# Substitutions in an antibody Fv against a 2Fe-2S protein

The target is a 2Fe-2S iron-sulfur cluster binding domain-containing protein from Chitinophagaceae.

Target sequence: MYTIIVSFTDKKSPLQLKRIAAGQTLLEVLLNDDVNIRHDCGGVCHCTTCHIYIEKGGNFLEEPSKRETDFLKKVAQRKPESRLACQCLLLAGKGEITVRLPDGE

Starting Fv, numbered sequentially along each of VH and VL: VH: QVQLQESGPGLVAPSQSLSITCTVSGFSLTKYQVNWVRQPPGKGLEWLGMILGNGNTAYNSALKSRLSISKDNSKSQVFLKMNSLHTDDTARYYCARGKLSTGEYWGQGTTLTVSS VL: DIVLTQSPASLSASVGETVTITCRASGNIRRRIAWYQQKQGKSPQLLVYYASILADGVPSRFSGSGSGTQYSLKINSLQPDDFGSYYCQHYYDVQWTFGGGTKLEIK

Folding the sequences together gives this model.
């Protein structure tokens, strides 16, 4: 079971999502908690609109594919911790992951 | 609770057009994609296409020239249109929504028979 | 386009047996594969997604496995309600691609 700390570039307080099961993506986790996040391609790594920052716990996530890496090059606000939420599959295990949604979401 | 229900004409003559409506409830068409799948009698599943929350569409490449998918978000309806029907288009037609890219929820399906 | 080859096309088994159905992709789909059960006259029902994650309410005697291009669905201790058709489906691309199906019949 994971704890996901969700922060917002323009928000006052982070969300804490507890008891999150492995085997789903961070995009699914966020949508299931009614967090507004764009996913214009439907979560299949064919757009950049589900862009997030993984600030802590990136080792608990499936590593990026070449396709994800190539799409991330198109993100103007790209940082080393940038990922596409639809590609962030939670691997078997437990821990804490901190994510931040970019500005303008 | 999430529900999808297909409705269509049942019987259509060859060379005519098909229009099937998927009416959804329990979720917003602006947040979730809907996929169309068909199954000829005694045969496997064939994906036809989909429409995303933002209205973008994609289609099975073999059928693309004959297919059109659209929706009315305010009426919670998704529309499948297929032109130039032939008897091979006889099938049960489903709409489905899922955990993003899978089919977790399916309608009952509606049968289309293409016969003169 | 990445296609799926599902085998066997049909399978006969007795209640209590264990069966395995395989699905091979023509390219790496990075575990973006789902399995469905379809009973005659009914809509497909999702069993497994992301290769190995059980959908809600699916019994633990169902299990999925695999990576890269090779995937399988295993059904332990078959029950009478398990007989029907099974399909694999990848969603590595925008389009859905289904395997050809496996009909599981009672022996």
């Amino acid at each position: 079971m994971y704890t996901i700390i969700v922060s917002f570039t323009d928000k006052k307080s982070p969300l804490q999502l507890k008891r999150i099961a492995a085997g789903q993506t961070l995009l699914e986790v966020l949508l299931n908690d009614d967090v507004n996040i764009r996913h214009d391609c439907g979560g299949v790594c064919h757009c950049t609109t589900c862009h997030i920052y993984i600030e802590k716990g990136g080792n608990f996530l499936e590593e990026p594919s070449k396709r994800e890496t190539d799409f991330l090059k198109k993100v103007a606000q790209r940082k080393p911790e940038s990922r596409l939420a639809c590609q962030c599959l939670l691997l078997a295990g437990k821990g804490e992951i901190t994510v931040r949604l970019p500005d303008g979401e | 609770q999430v529900q999808l229900q297909e409705s269509g004409p049942g019987l259509v003559a060859p060379s005519q057009s098909l229009s099937i409506t998927c009416t959804v409830s329990g979720f917003s068409l602006t947040k979730y994609q809907v996929n169309w799948v068909r199954q000829p009698p005694g045969k496997g599943l064939e994906w036809l296409g989909m429409i995303l929350g933002n209205g973008n569409t994609a289609y099975n490449s073999a059928l693309k020239s004959r297919l059109s998918i659209s929706k009315d978000n305010s009426k919670s309806q998704v529309f499948l249109k297929m032109n130039s029907l032939h008897t091979d288009d006889t099938a049960r037609y489903y709409c489905a929504r899922g955990k993003l890219s899978t089919g977790e929820y399916w309608g009952q399906g509606t049968t289309l028979t293409v016969s003169s | 386009d990445i296609v799926l080859t599902q085998s066997p096309a049909s399978l006969s088994a007795s209640v209590g047996e264990t069966v395995t159905i395989t699905c091979r992709a023509s390219g790496n789909i990075r575990r973006r594969i789902a399995w469905y059960q379809q009973k005659q006259g009914k809509s497909p029902q999702l069993l497994v997604y992301y290769a190995s994650i059980l959908a809600d309410g699916v019994p633990s005697r169902f299990s999925g496995s695999g990576s890269g291009t090779q995937y399988s669905l295993k059904i332990n201790s078959l029950q009478p309600d398990d007989f029907g058709s099974y399909y694999c489906q990848h969603y590595y691309d925008v389009q859905w691609t289904f395997g050809g199906g496996t009909k599981l019949e009672i022996k």

None of these antibodies has been made or assayed; every structure and binding effect is a prediction.

1. We begin with VH K99G, VL Y50R and VL D93N, and predicted affinity is far lower. In the starting design, VH K99 grazes target E28, VL Y50 rests against target T25 and L89, and VL D93 forms a salt bridge with target R67. The variant cannot be placed reliably, so we can only infer that losing the ring or the charge pair hurts. The starting design remains the incumbent.

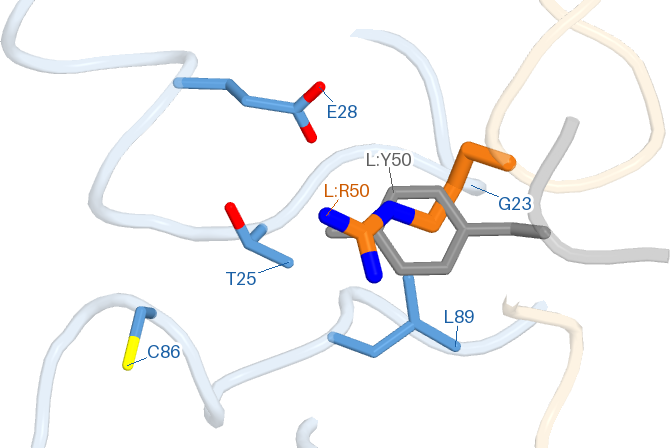
VL Y50R near target T25, E28 and L89, with the old side chain gray, the new one orange and target residues blue. Throughout, dashed lines are the polar contacts of just the one model drawn; the description keeps to bonds found in a majority of the models.

2. VH L100V, VL R32Y and VL Y50G are predicted to be very damaging. VH L100, in CDR-H3, nestles against the target helix carrying L27, E28 and L31, while VL R32, in CDR-L1, pairs with target E62 and hydrogen-bonds to Q87. No dependable complex emerges. Valine shortens the reach, tyrosine drops the charge and glycine removes the ring, and any of these could contribute.

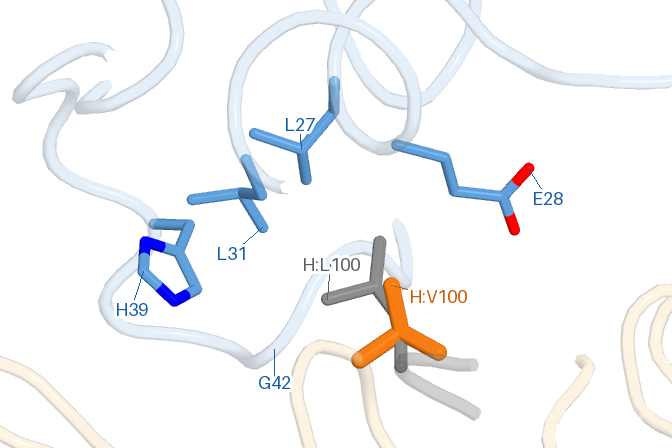
VH L100V beside target L27, E28 and L31.

3. The next step combines VH S101G, VL Y50F and VL Y92R, and is predicted to be strongly deleterious. The incumbent's VH S101 hydrogen-bonds to the backbone of target G42, and VL Y92, in CDR-L3, lies against target R67 and hydrogen-bonds to it. Each substitution removes a hydroxyl, but with the new binding mode uncertain, we cannot tell which matters.

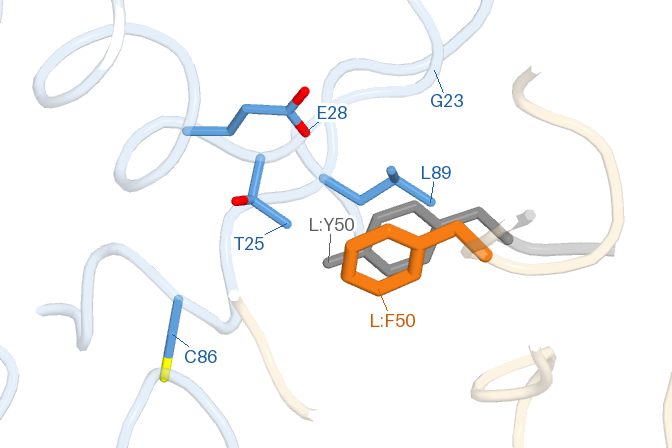
VL Y50F with target T25, E28 and L89.

4. With VL Y50L, Y91R and D93N, predicted affinity is much lower. VL Y91 only brushes target V44, so arginine may bring a charge to a nonpolar spot. The ring over target T25 and L89 also goes, as does the acid facing R67. These are inferences, since the variant finds no convincing placement.

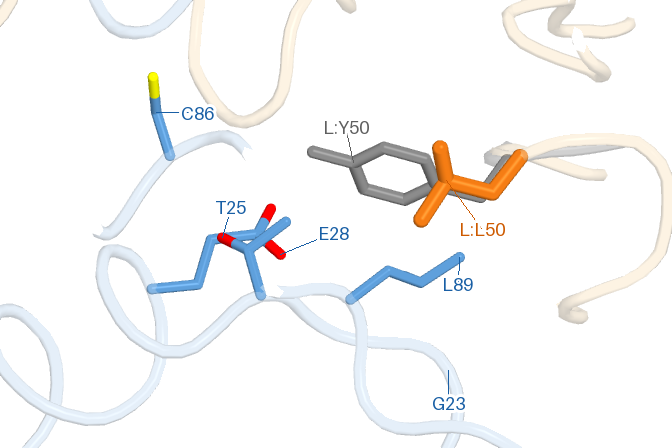
VL Y50L, overlaid on the earlier pose, near target T25 and L89.

5. VH L100F, VL Y50K and VL I53R are predicted to be highly damaging. In CDR-L2, VL I53 touches target G23, close to where VL Y50 sits. Positive side chains may suit those uncharged partners poorly, and phenylalanine may crowd the target helix, but there is no trustworthy structure to check this against.

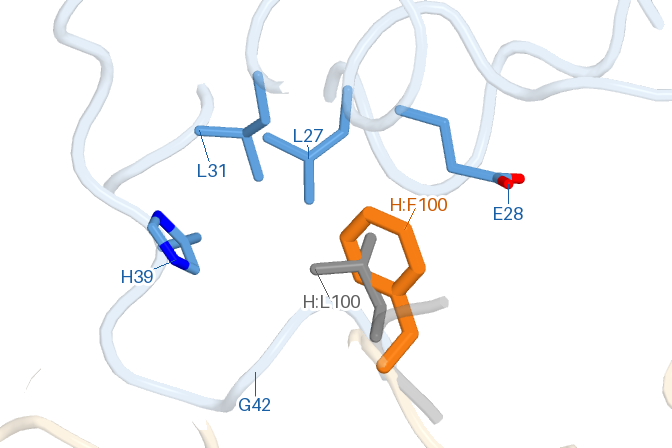
VH L100F among target L27, E28, L31 and H39.

6. Now come VL Y50F, I53F and Y91F, which are predicted to be advantageous. VL F50 keeps the contacts with target T25 and L89, and VL F91 still only skims V44. VL F53 covers target A22 as well as G23, and VL Y49 now meets G23 too. This broader packing plausibly outweighs the loss of VL R32's bond to target Q87 and VL V94's contact with H46. The variant becomes the incumbent.

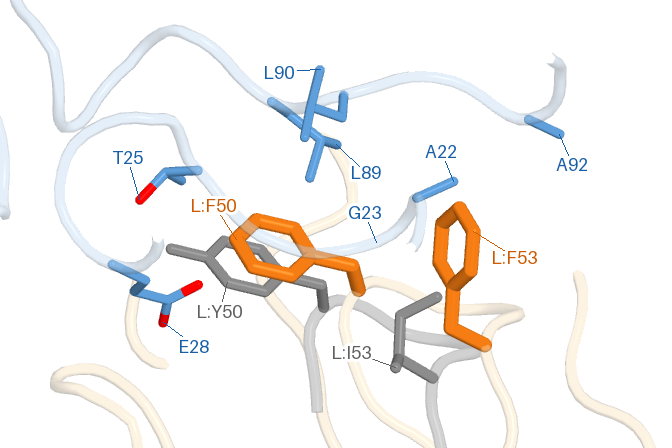
VL Y50F and I53F alongside target A22, G23, T25 and L89.

7. Against this new incumbent, VH L100R, VL F50N and VL D93F give far lower predicted affinity. Polar groups replace the nonpolar side chains facing the target helix and L89, while a nonpolar ring replaces the partner of target R67. The chemistry looks mismatched at each site, though the variant's geometry is unresolved.

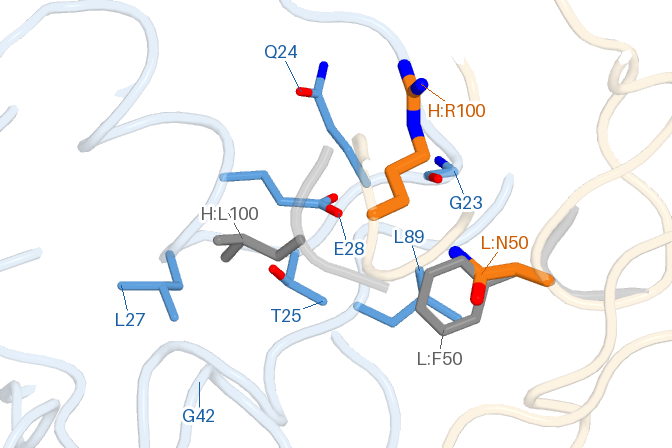
VH L100R and VL F50N, superposed on the earlier pose, with target T25, L27, E28 and L89.

8. VH L100Y, VL R32L and VL F50W are predicted to be severely deleterious. Leucine cannot keep the salt bridge to target E62, and the larger rings may overfill the space around target T25 and L27. Without a credible model of the complex, charge and bulk both remain suspects.

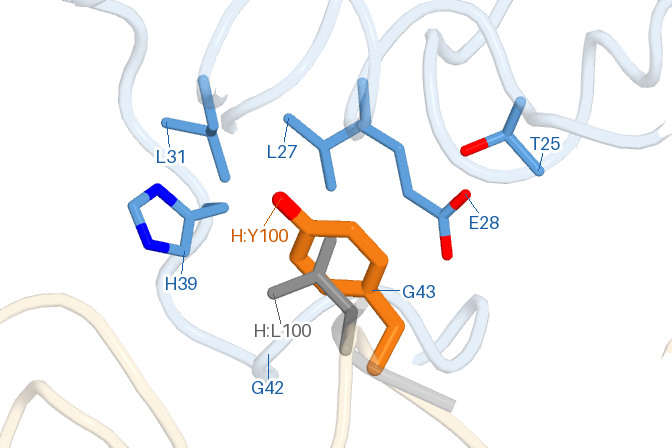
VH L100Y next to target T25, L27, E28 and L31.

9. For VH N54Y, VL R30G and VL R32Y, predicted affinity is sharply lower. VH N54 hardly reaches target D40, but VL R30 pairs with target E62, hydrogen-bonds to the E63 backbone and leans on S65. The variant has no well-defined pose, perhaps because changing both arginines leaves E62 without its positive partners.

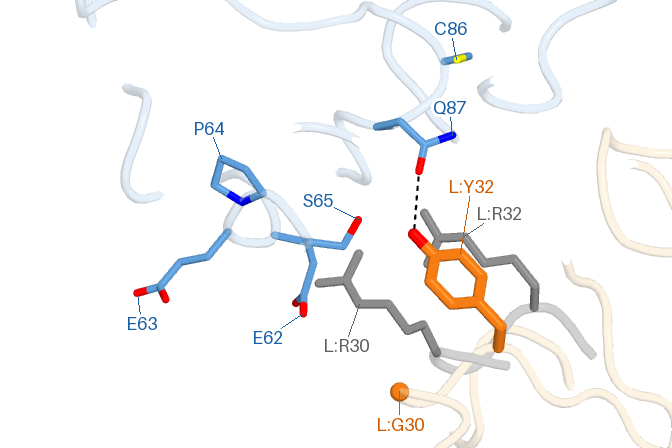
VL R30G and R32Y opposite target E62, E63 and S65.

10. This step brings VH K99Q, VL F53I and VL F91Y, and predicted affinity is lower. VH K99, which lies against target E28 in the incumbent, gives way to a glutamine that hydrogen-bonds to target N32. VL I53 reaches target G23 but not A22, VL Y49 loses G23, and VL position 91 stays marginal. The result fits a benefit from the broader CDR-L2 packing, although the other substitutions may share the blame.

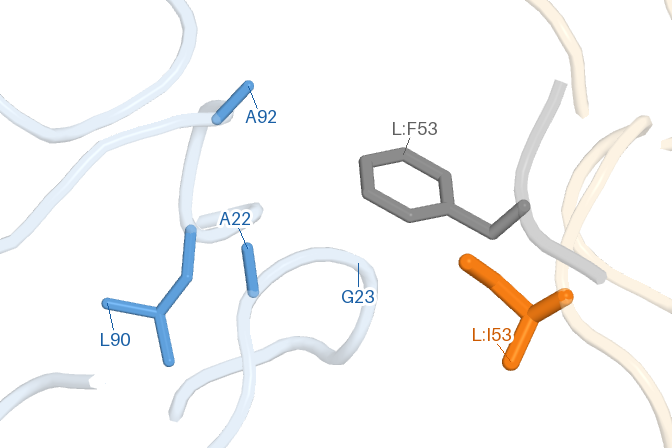
VL F53I by target A22 and G23.

11. VL R32H, F53D and F91Y are predicted to be very damaging. Histidine is shorter than arginine and mostly uncharged, so it is probably a poor partner for target E62. Aspartate puts a charge where a ring covers target A22 and G23. The new contacts cannot be read with any confidence.

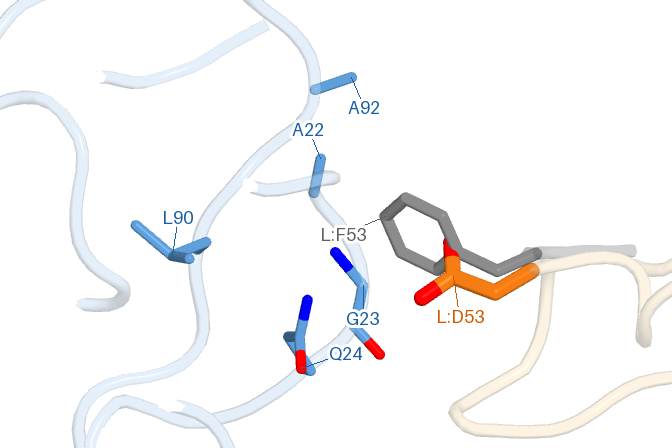
VL F53D, placed on the earlier pose, near target A22, G23 and Q24.

12. VL F50Y, F53S and Y92R are predicted to be beneficial. VL Y50 now spreads across target G23, Q24, T25, E28 and L89, and hydrogen-bonds to E28. VL S53 trades ring packing for a hydrogen bond to the G23 backbone, while VL Y49 loses its contact there. A small neighbour may let the tyrosine settle more fully than at the start. VL R92 hydrogen-bonds through its backbone to target R67, where the tyrosine had packed, but brings like charges close, so its own value is unclear. VL R32 also gains a bond to the backbone of target C86. We carry this variant forward as the incumbent.

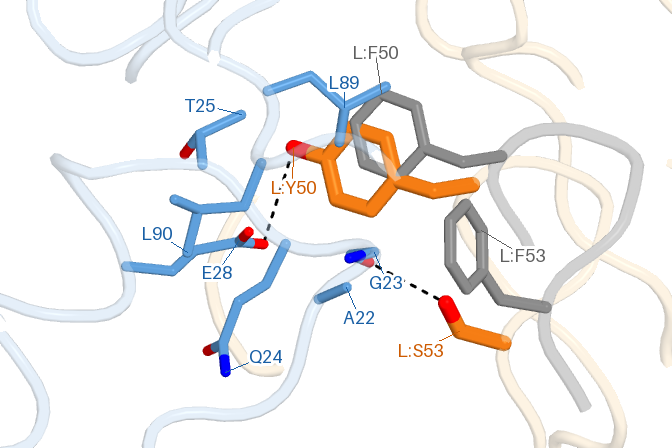
VL F50Y and F53S with target G23, Q24, T25, E28 and L89.

13. With VH L52V, VH L100S and VL Y50R, predicted affinity is far lower. VH L52, in CDR-H2, sits against target C41 and G42. Shortening both leucines presumably sacrifices nonpolar contact, and arginine, though it could pair with target E28, lacks tyrosine's broad ring. The modelled placement is too uncertain to say more.

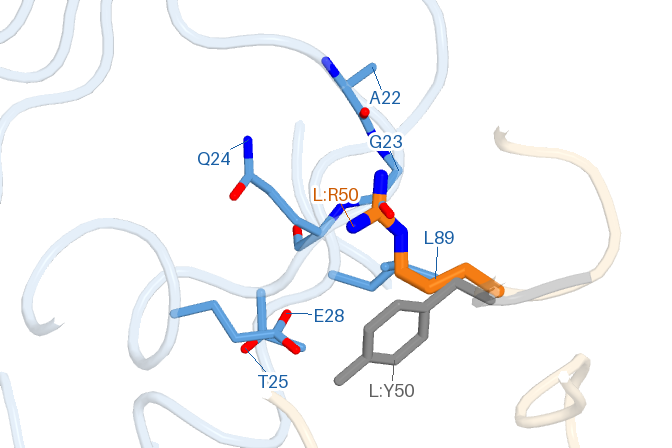
VL Y50R, overlaid on the earlier pose, beside target Q24, T25, E28 and L89.

14. VL R30H, R31K and D93N are predicted to be strongly deleterious. VL R31 makes only glancing contact with target L89, and lysine keeps its charge. No reliable pose results, and the likelier cause is removal of the charges with which VL R30 meets target E62 and VL D93 meets R67.

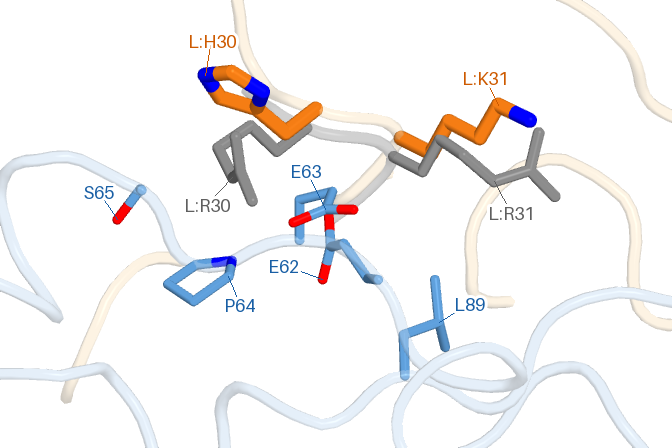
VL R30H and R31K, superposed on the earlier pose, near target E62, E63, S65 and L89.

15. VH L52M, VL R92H and VL D93E leave predicted affinity much lower. The antibody shifts on the target. VH M52 keeps target C41 and exchanges G42 for V44 and H46, VL H92 has no stable partner, and VL E93 merely grazes V44 and R67, without the salt bridge. VH K31 gains contact with target H39, and VH N54 trades its bond to D40 for one between backbones, but VH N56 loses D40 and VL R30 loses E63. Keeping a negative charge at VL 93 is apparently not enough here.

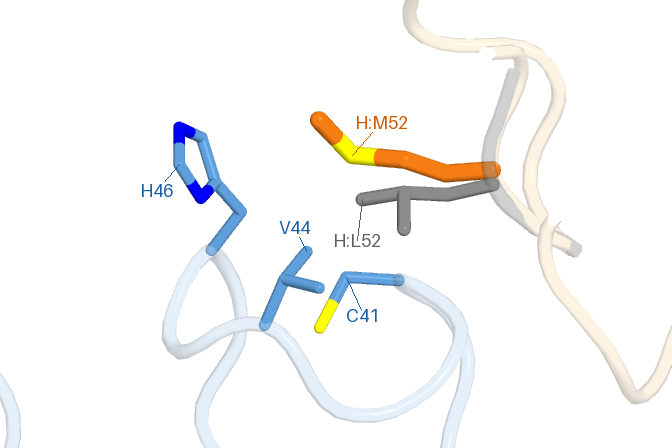
VH L52M, with the old binder laid onto the new pose, beside target C41, V44 and H46.

16. VL R30H, S53Y and D93H are predicted to be highly damaging. The histidines are unlikely to sustain the salt bridges to target E62 and R67, and tyrosine probably cannot reproduce serine's close bond to G23. The variant's pose is unclear, but because a ring at VL 53 is accommodated in step 6, suspicion falls mainly on the lost charges.

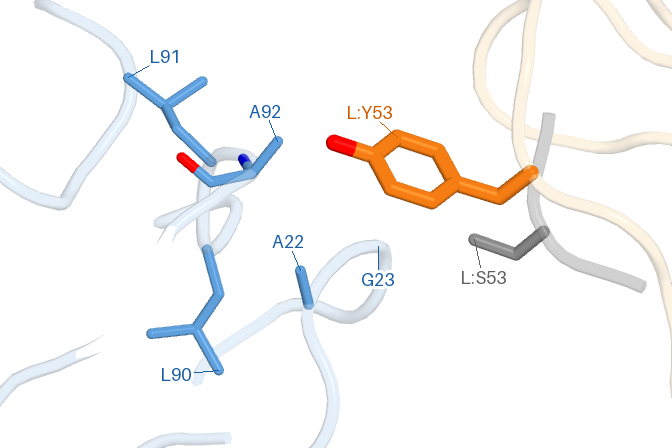
VL S53Y near target A22, G23 and L90.

The best design comes from step 12 and differs from the start by VL I53S, Y91F and Y92R. Its predicted affinity is higher than the starting design's, and its interface is modelled with moderate confidence.

Final sequence: VH: QVQLQESGPGLVAPSQSLSITCTVSGFSLTKYQVNWVRQPPGKGLEWLGMILGNGNTAYNSALKSRLSISKDNSKSQVFLKMNSLHTDDTARYYCARGKLSTGEYWGQGTTLTVSS VL: DIVLTQSPASLSASVGETVTITCRASGNIRRRIAWYQQKQGKSPQLLVYYASSLADGVPSRFSGSGSGTQYSLKINSLQPDDFGSYYCQHFRDVQWTFGGGTKLEIK

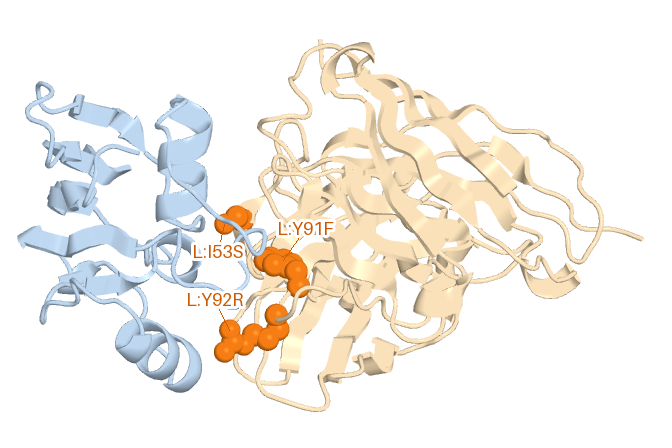
The whole final complex, with the target pale blue, the binder pale orange and the side chains that differ from the start as orange spheres.

So what does this target want? Every step changes several residues, so the lessons for single positions are inferences. The predictions favor complementary charges: arginines at VL 30 and 32 for target E62, and aspartate at VL 93 for target R67. Every variant that alters one of these fares far worse. VH K31, never varied, adds a salt bridge to target D34.

They also favor leucine at VH 100 against the target's L27, E28 and L31, although it is only ever changed together with VL 50, and leucine at VH 52 against C41 and G42. Over the target surface around G23, T25 and L89, they favor tyrosine or phenylalanine at VL 50, with the best result pairing Y50 with a small hydrogen-bonding serine at VL 53. VL 91 can be tyrosine or phenylalanine, and VL 92 tyrosine or arginine, depending on context. The predictions argue against breaking the salt bridges, resizing the leucines, or putting charged side chains at VL 50 and 53.